# Designing a minibinder for a FeoA-like domain

Our target is the ferrous iron transporter FeoA-like domain-containing protein from Planctomycetia.

Target sequence: MIAQMPAVQGEETGEMVPLALLRAGQTGRVGEVLGNVELVHRLREMGLYHGATVRMIRPGSPCIIGLDGQRLGFRGDDLARVLVRVPAMAS

Starting minibinder: YFIKLNDKSPDGTVNIMIMDRKGNIINEIREEVKPGRPPTKREVIKVLEKMIRELEKKGYYEIARDVRVILEIFRKELQ

In silico complex, binder last:
């Protein structure tokens, strides 16, 4: 028996995708924030840091996401550098 | 620019902040609508309308347009 092996439970679930490509209603956890230092710093100050839970509310421009009781709006390409991990294959 | 909306504060405050990419605040409204419980969607809509009026008065028409998109999301959620 392999009950002590975490092969199934230790498997990272979810695919890393750009936050801007989530569909409305999808939830993910921020995995990476890429880009120049100023943009990365700004996004993290707004709550888009590693492990933060986000929900896509409105994809497109402006892009609206939910973050722990707050909503953030962005012009379309600002989120291209935020990668989120979704629990299942997003498609 | 960035739009930050806090619409679920348990103290009944609606906070809307417009910030440029450098972190400067373009406009901010912080309004206690009703203390003691989170704001209702109707209360959030009224504050969003105020933000739109203030942005248009300042000449920020593109930002006001984006805030109106958020306003319409709340209006549809009332359905």
């Amino acid at each position: 028996m392999i009950a002590q092996m975490p092969a199934v439970q230790g498997e990272e679930t979810g695919e890393m995708v750009p936050l801007a490509l989530l569909r409305a209603g999808q939830t993910g956890r921020v995995g990476e924030v890429l880009g120049n230092v100023e943009l990365v710093h700004r996004l993290r100050e707004m709550g888009l840091y590693h492990g933060a839970t986000v929900r896509m509310i409105r994809p497109g421009s402006p892009c609206i996401i939910g973050l722990d009781g707050q909503r953030l709006g962005f012009r379309g390409d600002d989120l291209a550098r935020v990668l989120v991990r979704v629990p299942a294959m997003a498609s | 620019y960035f739009i930050k909306l806090n619409d679920k504060s348990p103290d009944g405050t609606v906070n809307i902040m417009i910030m440029d990419r450098k972190g400067n605040i373009i406009n901010e409204i912080r309004e206690e609508v009703k203390p003691g419980r989170p704001p209702t969607k109707r209360e959030v809509i009224k504050v969003l309308e105020k933000m739109i009026r203030e942005l248009e008065k300042k000449g920020y028409y593109e930002i006001a347009r984006d805030v109106r998109v958020i306003l319409e999301i709340f209006r549809k959620e009332l359905q």

Nothing here is measured in a lab: the structures are predictions, and each outcome is judged from the computed interface.

## 1. L5V

We begin in the binder's first strand with L5V, which is predicted to bind better than the starting design. Leucine rests against the target's R71 and shares a backbone hydrogen bond with it. Valine keeps only the bond, and binder I73 loses touch with target R58, so the contacts don't explain the gain. This variant becomes our template, the design we build on and compare against.

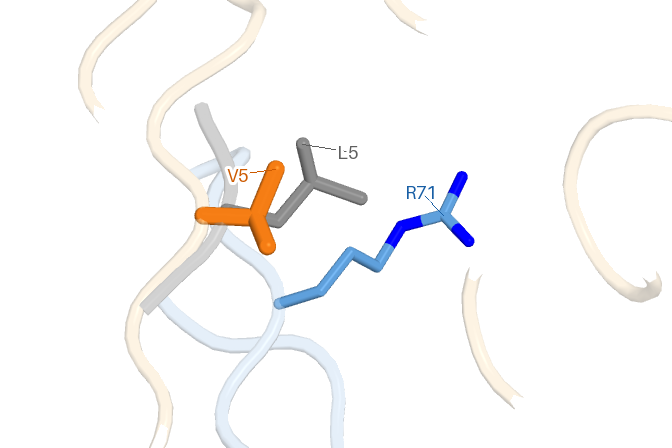
L5V beside target R71, with the old side chain in gray, the new one in orange and the target's residues in blue. In every panel, a dashed line is a polar contact in that particular model; the discussion ignores those that don't recur across predictions.

## 2. G23D/D66Y/I70V

Next, G23D/D66Y/I70V scores far below the template. In the template's second helix, D66 touches target P62 and forms a salt bridge with R75, while I70 leans on target I64. The binder's loop residue G23 only grazes target R42. The variant cannot be placed reliably, so we can't tell which substitution does the damage.

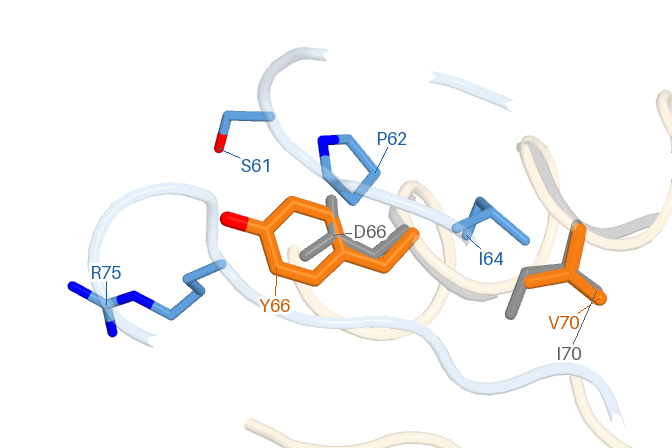
D66Y and I70V near target S61, P62, I64 and R75.

## 3. I3T/R21K/D66Q

With I3T/R21K/D66Q, predicted binding is about the same, and we keep the template. Threonine preserves the strand's backbone bond to target G73 but loses the packing there, and lysine inherits the salt bridge to target D78. Glutamine still touches target P62, though both it and binder Y1 lose target R75. Those R75 contacts seem dispensable, at least in this combination.

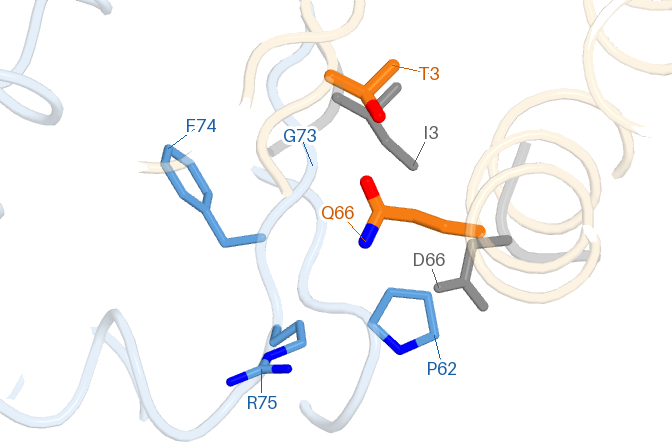
I3T and D66Q with target P62, G73, F74 and R75.

## 4. K8G

K8G, in the loop after the first strand, scores level with the template and is not kept. Lysine lies against target G69, whereas glycine makes a backbone hydrogen bond to it, perhaps an even trade.

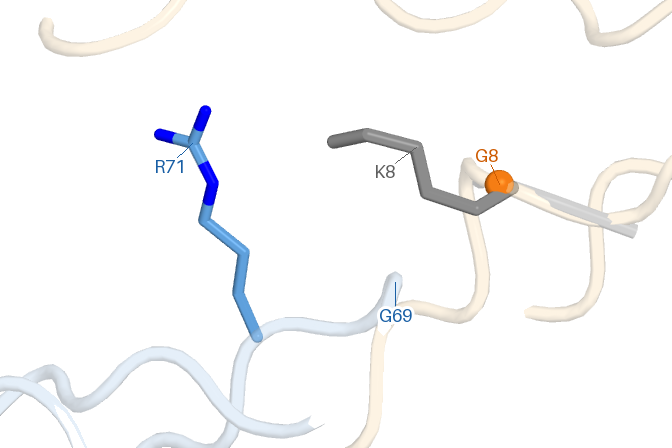
K8G beside target G69 and R71.

## 5. F2Q/I3Q/D66Y

F2Q/I3Q/D66Y is predicted to bind far worse. The template's F2 nestles among target R42, M46, F74 and D78, its I3 pairs with target G73, and its D66 meets target P62 and R75. The variant has no dependable pose. Losing an aromatic ring from a partly hydrophobic site could be costly, but D66Y also appears in variant 2, so the cause stays open.

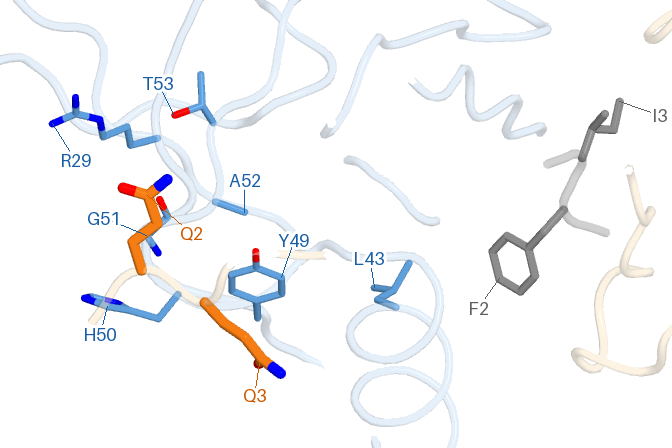
F2Q and I3Q laid onto the earlier design's pose, with target residues including L43, Y49 and H50.

## 6. F2H/K22R/I70T

Now take F2H/K22R/I70T, which scores far below the template. Histidine makes the ring facing target M46 and F74 more polar, and threonine does likewise for the side chain facing target I64. Binder K22 hardly reaches target R42 to begin with. Lost hydrophobic packing is a reasonable guess, though we have no trustworthy pose to check.

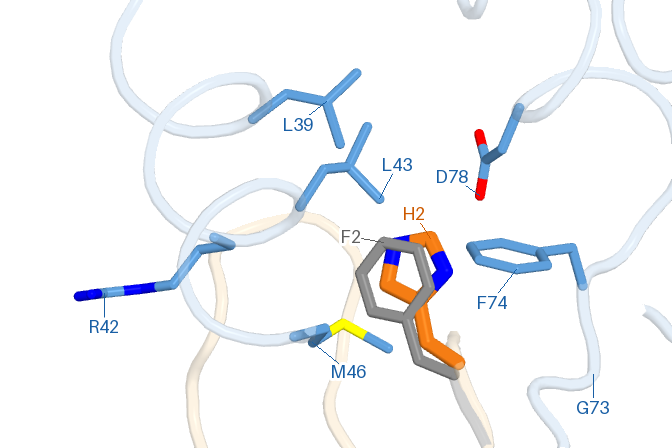
F2H among target residues including R42, M46, F74 and D78.

## 7. I3E/N6Q/D7L

The combination I3E/N6Q/D7L is predicted to bind worse. In the template, I3 pairs with target G73, N6 rests on target Q70, and D7 skims target residues 69 to 71. The variant's placement is uncertain, so we can't separate these changes to the strand and its loop.

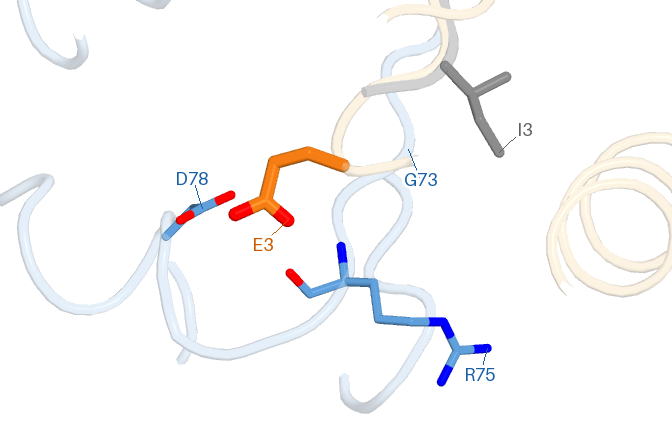
I3E laid onto the earlier design's pose, near target G73, R75 and D78.

## 8. F2Y

F2Y scores above the template. The ring still sits against target R42, M46 and F74, but simple packing with target D78 becomes a hydrogen bond. Binder K22 also gains a backbone hydrogen bond to target R42. Tyrosine plausibly suits this mixed site by offering a ring to the hydrophobic part and a hydroxyl to the acid. We carry it forward.

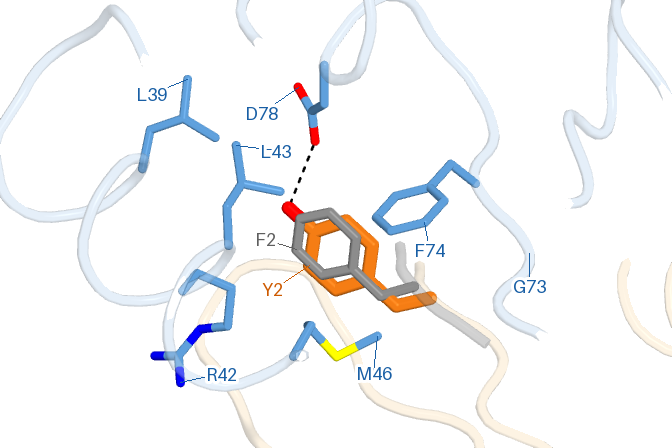
F2Y among target residues including R42, M46, F74 and D78.

## 9. L78A

Near the end of the binder's second helix, L78A leaves predicted binding essentially unchanged. Neither leucine nor alanine makes a lasting contact with the target, which fits that result. The template stands.

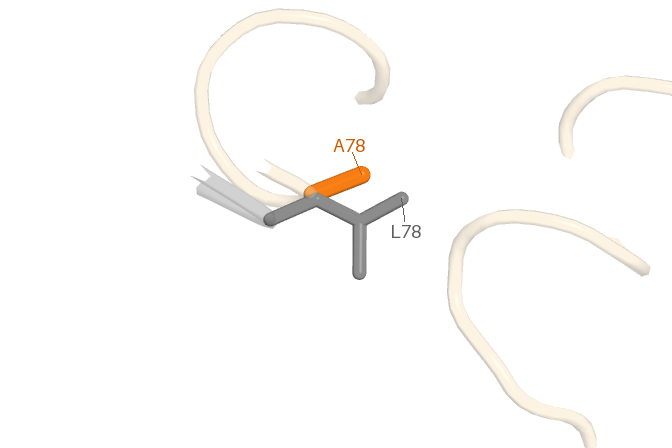
L78A, with no target residue close enough to be drawn.

## 10. Y2F/K8N/I73V

Y2F/K8N/I73V comes in below the template. Phenylalanine still fills its site but cannot hydrogen-bond to target D78, and binder K22 loses its bond to target R42. Asparagine keeps the contact with target G69, while the shorter valine holds target I57 but loses I64. Undoing F2Y probably contributes, and the thinner helix packing may too.

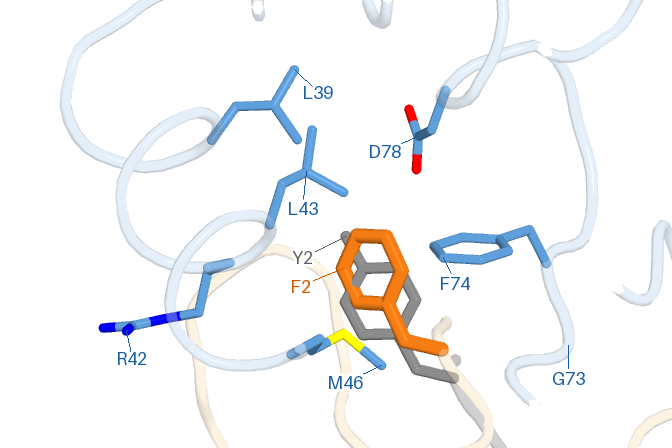
Y2F among target residues including L39, L43, M46, F74 and D78.

## 11. R21K

On its own, R21K scores about even with the template and is not adopted. Both side chains reach from a binder loop to form a salt bridge with target D78, so either positive group appears to serve.

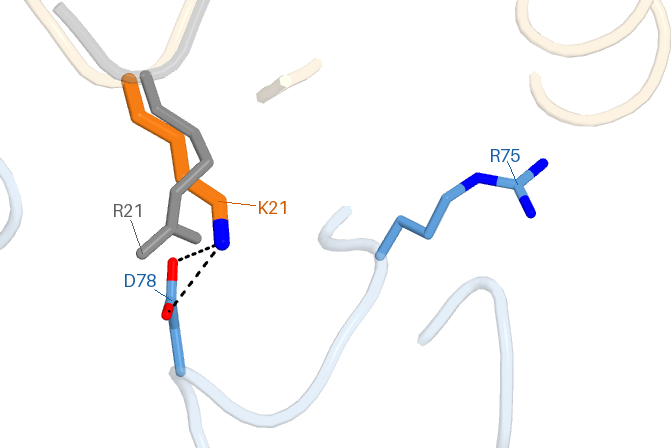
R21K near target R75 and D78.

## 12. I3Q/V5W/N6D

Back in the first strand, I3Q/V5W/N6D is predicted to bind much worse. The template's I3 and V5 make backbone bonds to target G73 and R71, and its N6 touches target Q70. No reliable pose emerges for the variant. A bulky tryptophan might disrupt the strand pairing, but it arrives with two other substitutions.

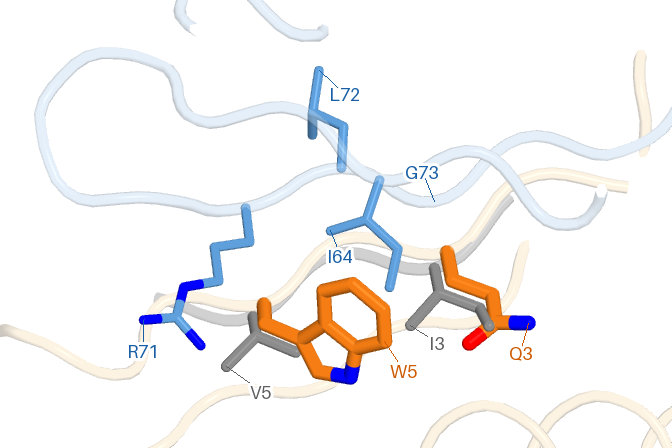
V5W and I3Q with target I64, R71, L72 and G73.

## 13. I73M

I73M makes no real difference to predicted binding. From the second helix, isoleucine covers target I57 and I64, and the longer methionine reaches R58 as well. An added contact need not bring an advantage, and we stay with isoleucine.

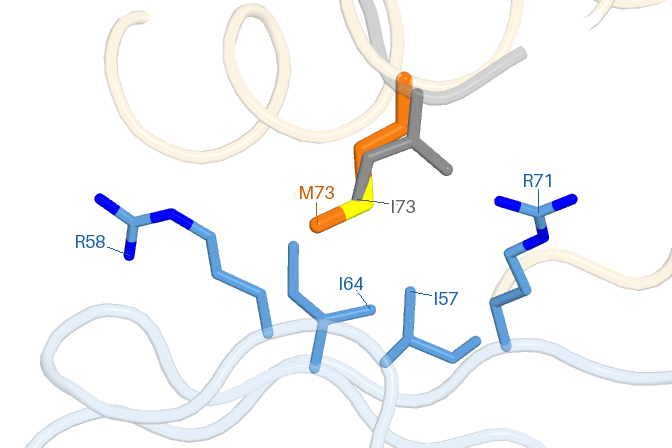
I73M with target I57, R58, I64 and R71.

## 14. D66E

D66E scores far below the template. Aspartate sits against target P62 and pairs with R75; with glutamate, the binder finds no convincing placement. Notice that the charge is the same and the side chain just one carbon longer. Geometry may matter, but length alone cannot be the answer, since the similarly sized glutamine is tolerated in variant 3.

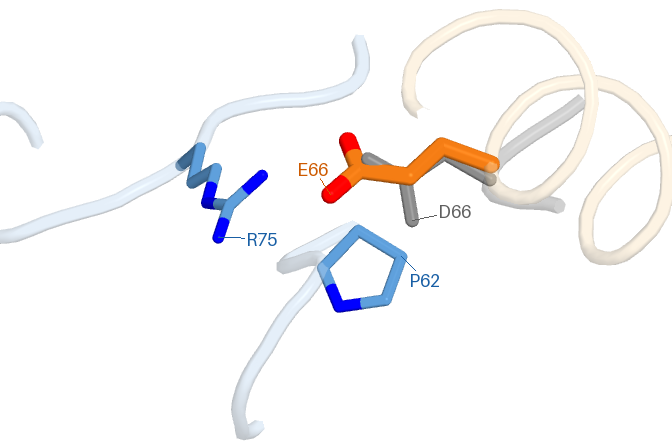
D66E beside target P62 and R75.

## 15. N6D/F74L/E77D

With N6D/F74L/E77D, the binder is predicted to bind worse. Its position 6 still touches target Q70, and its position 74 still touches target R71. The shortened acid at 77, however, loses its salt bridge to that arginine, which now pairs with binder D7. That may be a poor exchange, although no variant isolates it.

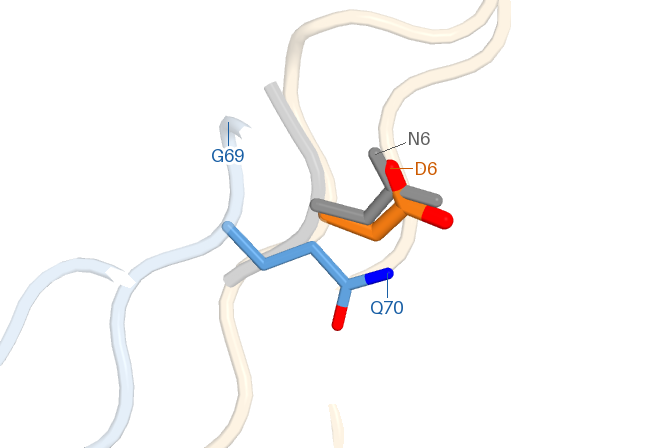
N6D beside target G69 and Q70.

## 16. V69L

V69L, also in the second helix, scores below the template. Valine fits against both R58 and P62 of the target, while leucine keeps only P62. The compact, branched shape of valine seems to suit this spot better.

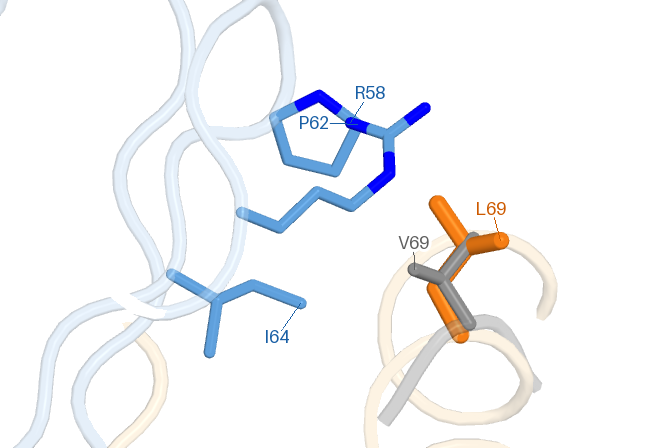
V69L with target R58, P62 and I64.

## 17. D66T

For D66T, the prediction is worse binding. Threonine stays on target P62 but has no charge to pair with R75, and binder Y1 loses its hydrogen bond to that same arginine. Variant 3 gives up similar contacts without a penalty, so threonine's shape, its weaker taste for helices or the different sequence context may also matter.

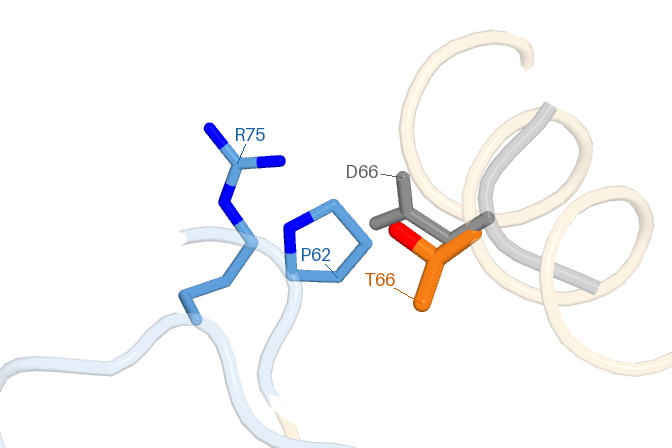
D66T beside target P62 and R75.

## 18. K4F

K4F is predicted to bind worse than the template. Phenylalanine keeps this strand position's contact with target L72 and adds M46, while binder M17 and M19 pick up target M46 and R42, respectively. But binder Y2 shifts toward target L39, losing R42, M46 and its hydrogen bond to D78. The new ring apparently competes with a more useful one.

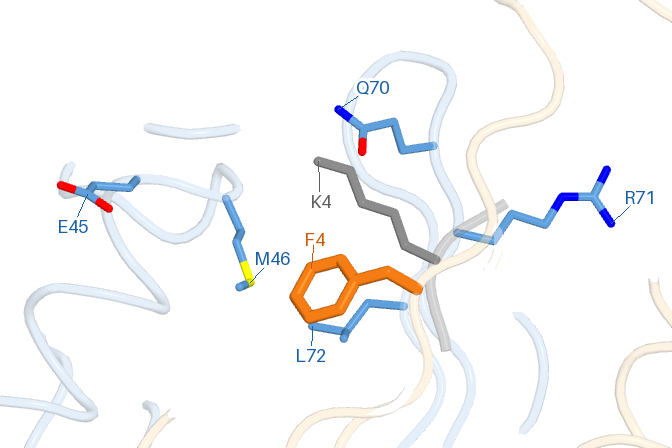
K4F with target E45, M46, Q70, R71 and L72.

## 19. D7H/M19L/R21K

D7H/M19L/R21K scores far above the template and replaces it. Where aspartate merely brushes the target, histidine makes a backbone hydrogen bond to target G69 and lies against Q70. In the second strand, leucine largely gives up methionine's contact with target M46, and the loop's lysine keeps the bridge to target D78. Since R21K alone is neutral, extended backbone pairing is an attractive explanation, but we can't separate D7H from M19L or a joint effect.

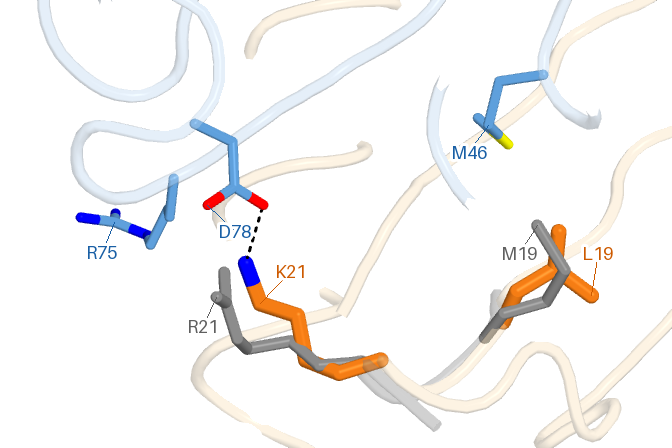
R21K and M19L with target M46, R75 and D78.

## What this target wants

The best design overall carries F2Y/L5V/D7H/M19L/R21K. Its interface is modelled with confidence, and it is predicted to bind far better than the start.

Final sequence: YYIKVNHKSPDGTVNIMILDKKGNIINEIREEVKPGRPPTKREVIKVLEKMIRELEKKGYYEIARDVRVILEIFRKELQ

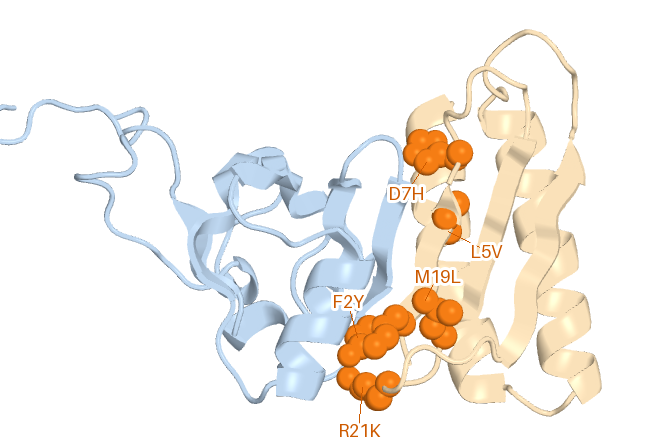
The whole final complex, with the target in pale blue, the binder in pale orange and the side chains that differ from the start as orange spheres.

The predictions favor a binder whose backbone pairs with target G73, R71 and G69 through positions 3, 5 and 7. They prefer valine to leucine at 5, and they favor histidine at 7, tried only alongside M19L and R21K. Position 2 does best as tyrosine, with its ring on target M46 and F74 and a hydrogen bond to D78. Either arginine or lysine at binder position 21 can pair with that same acid.

Along the binder's second helix, they favor aspartate at 66 by target R75, valine at 69 against target R58 and P62, and hydrophobic side chains at 70 and 73 over target I64. Binder F74 and E77 meet target R71 and look worth keeping, though that evidence comes from grouped substitutions.

As for what to avoid, the predictions argue against phenylalanine at binder position 4, glutamate or threonine at 66, and leucine at 69. More tentatively, they disfavor glutamine or histidine at 2, tryptophan at 5 and tyrosine at 66.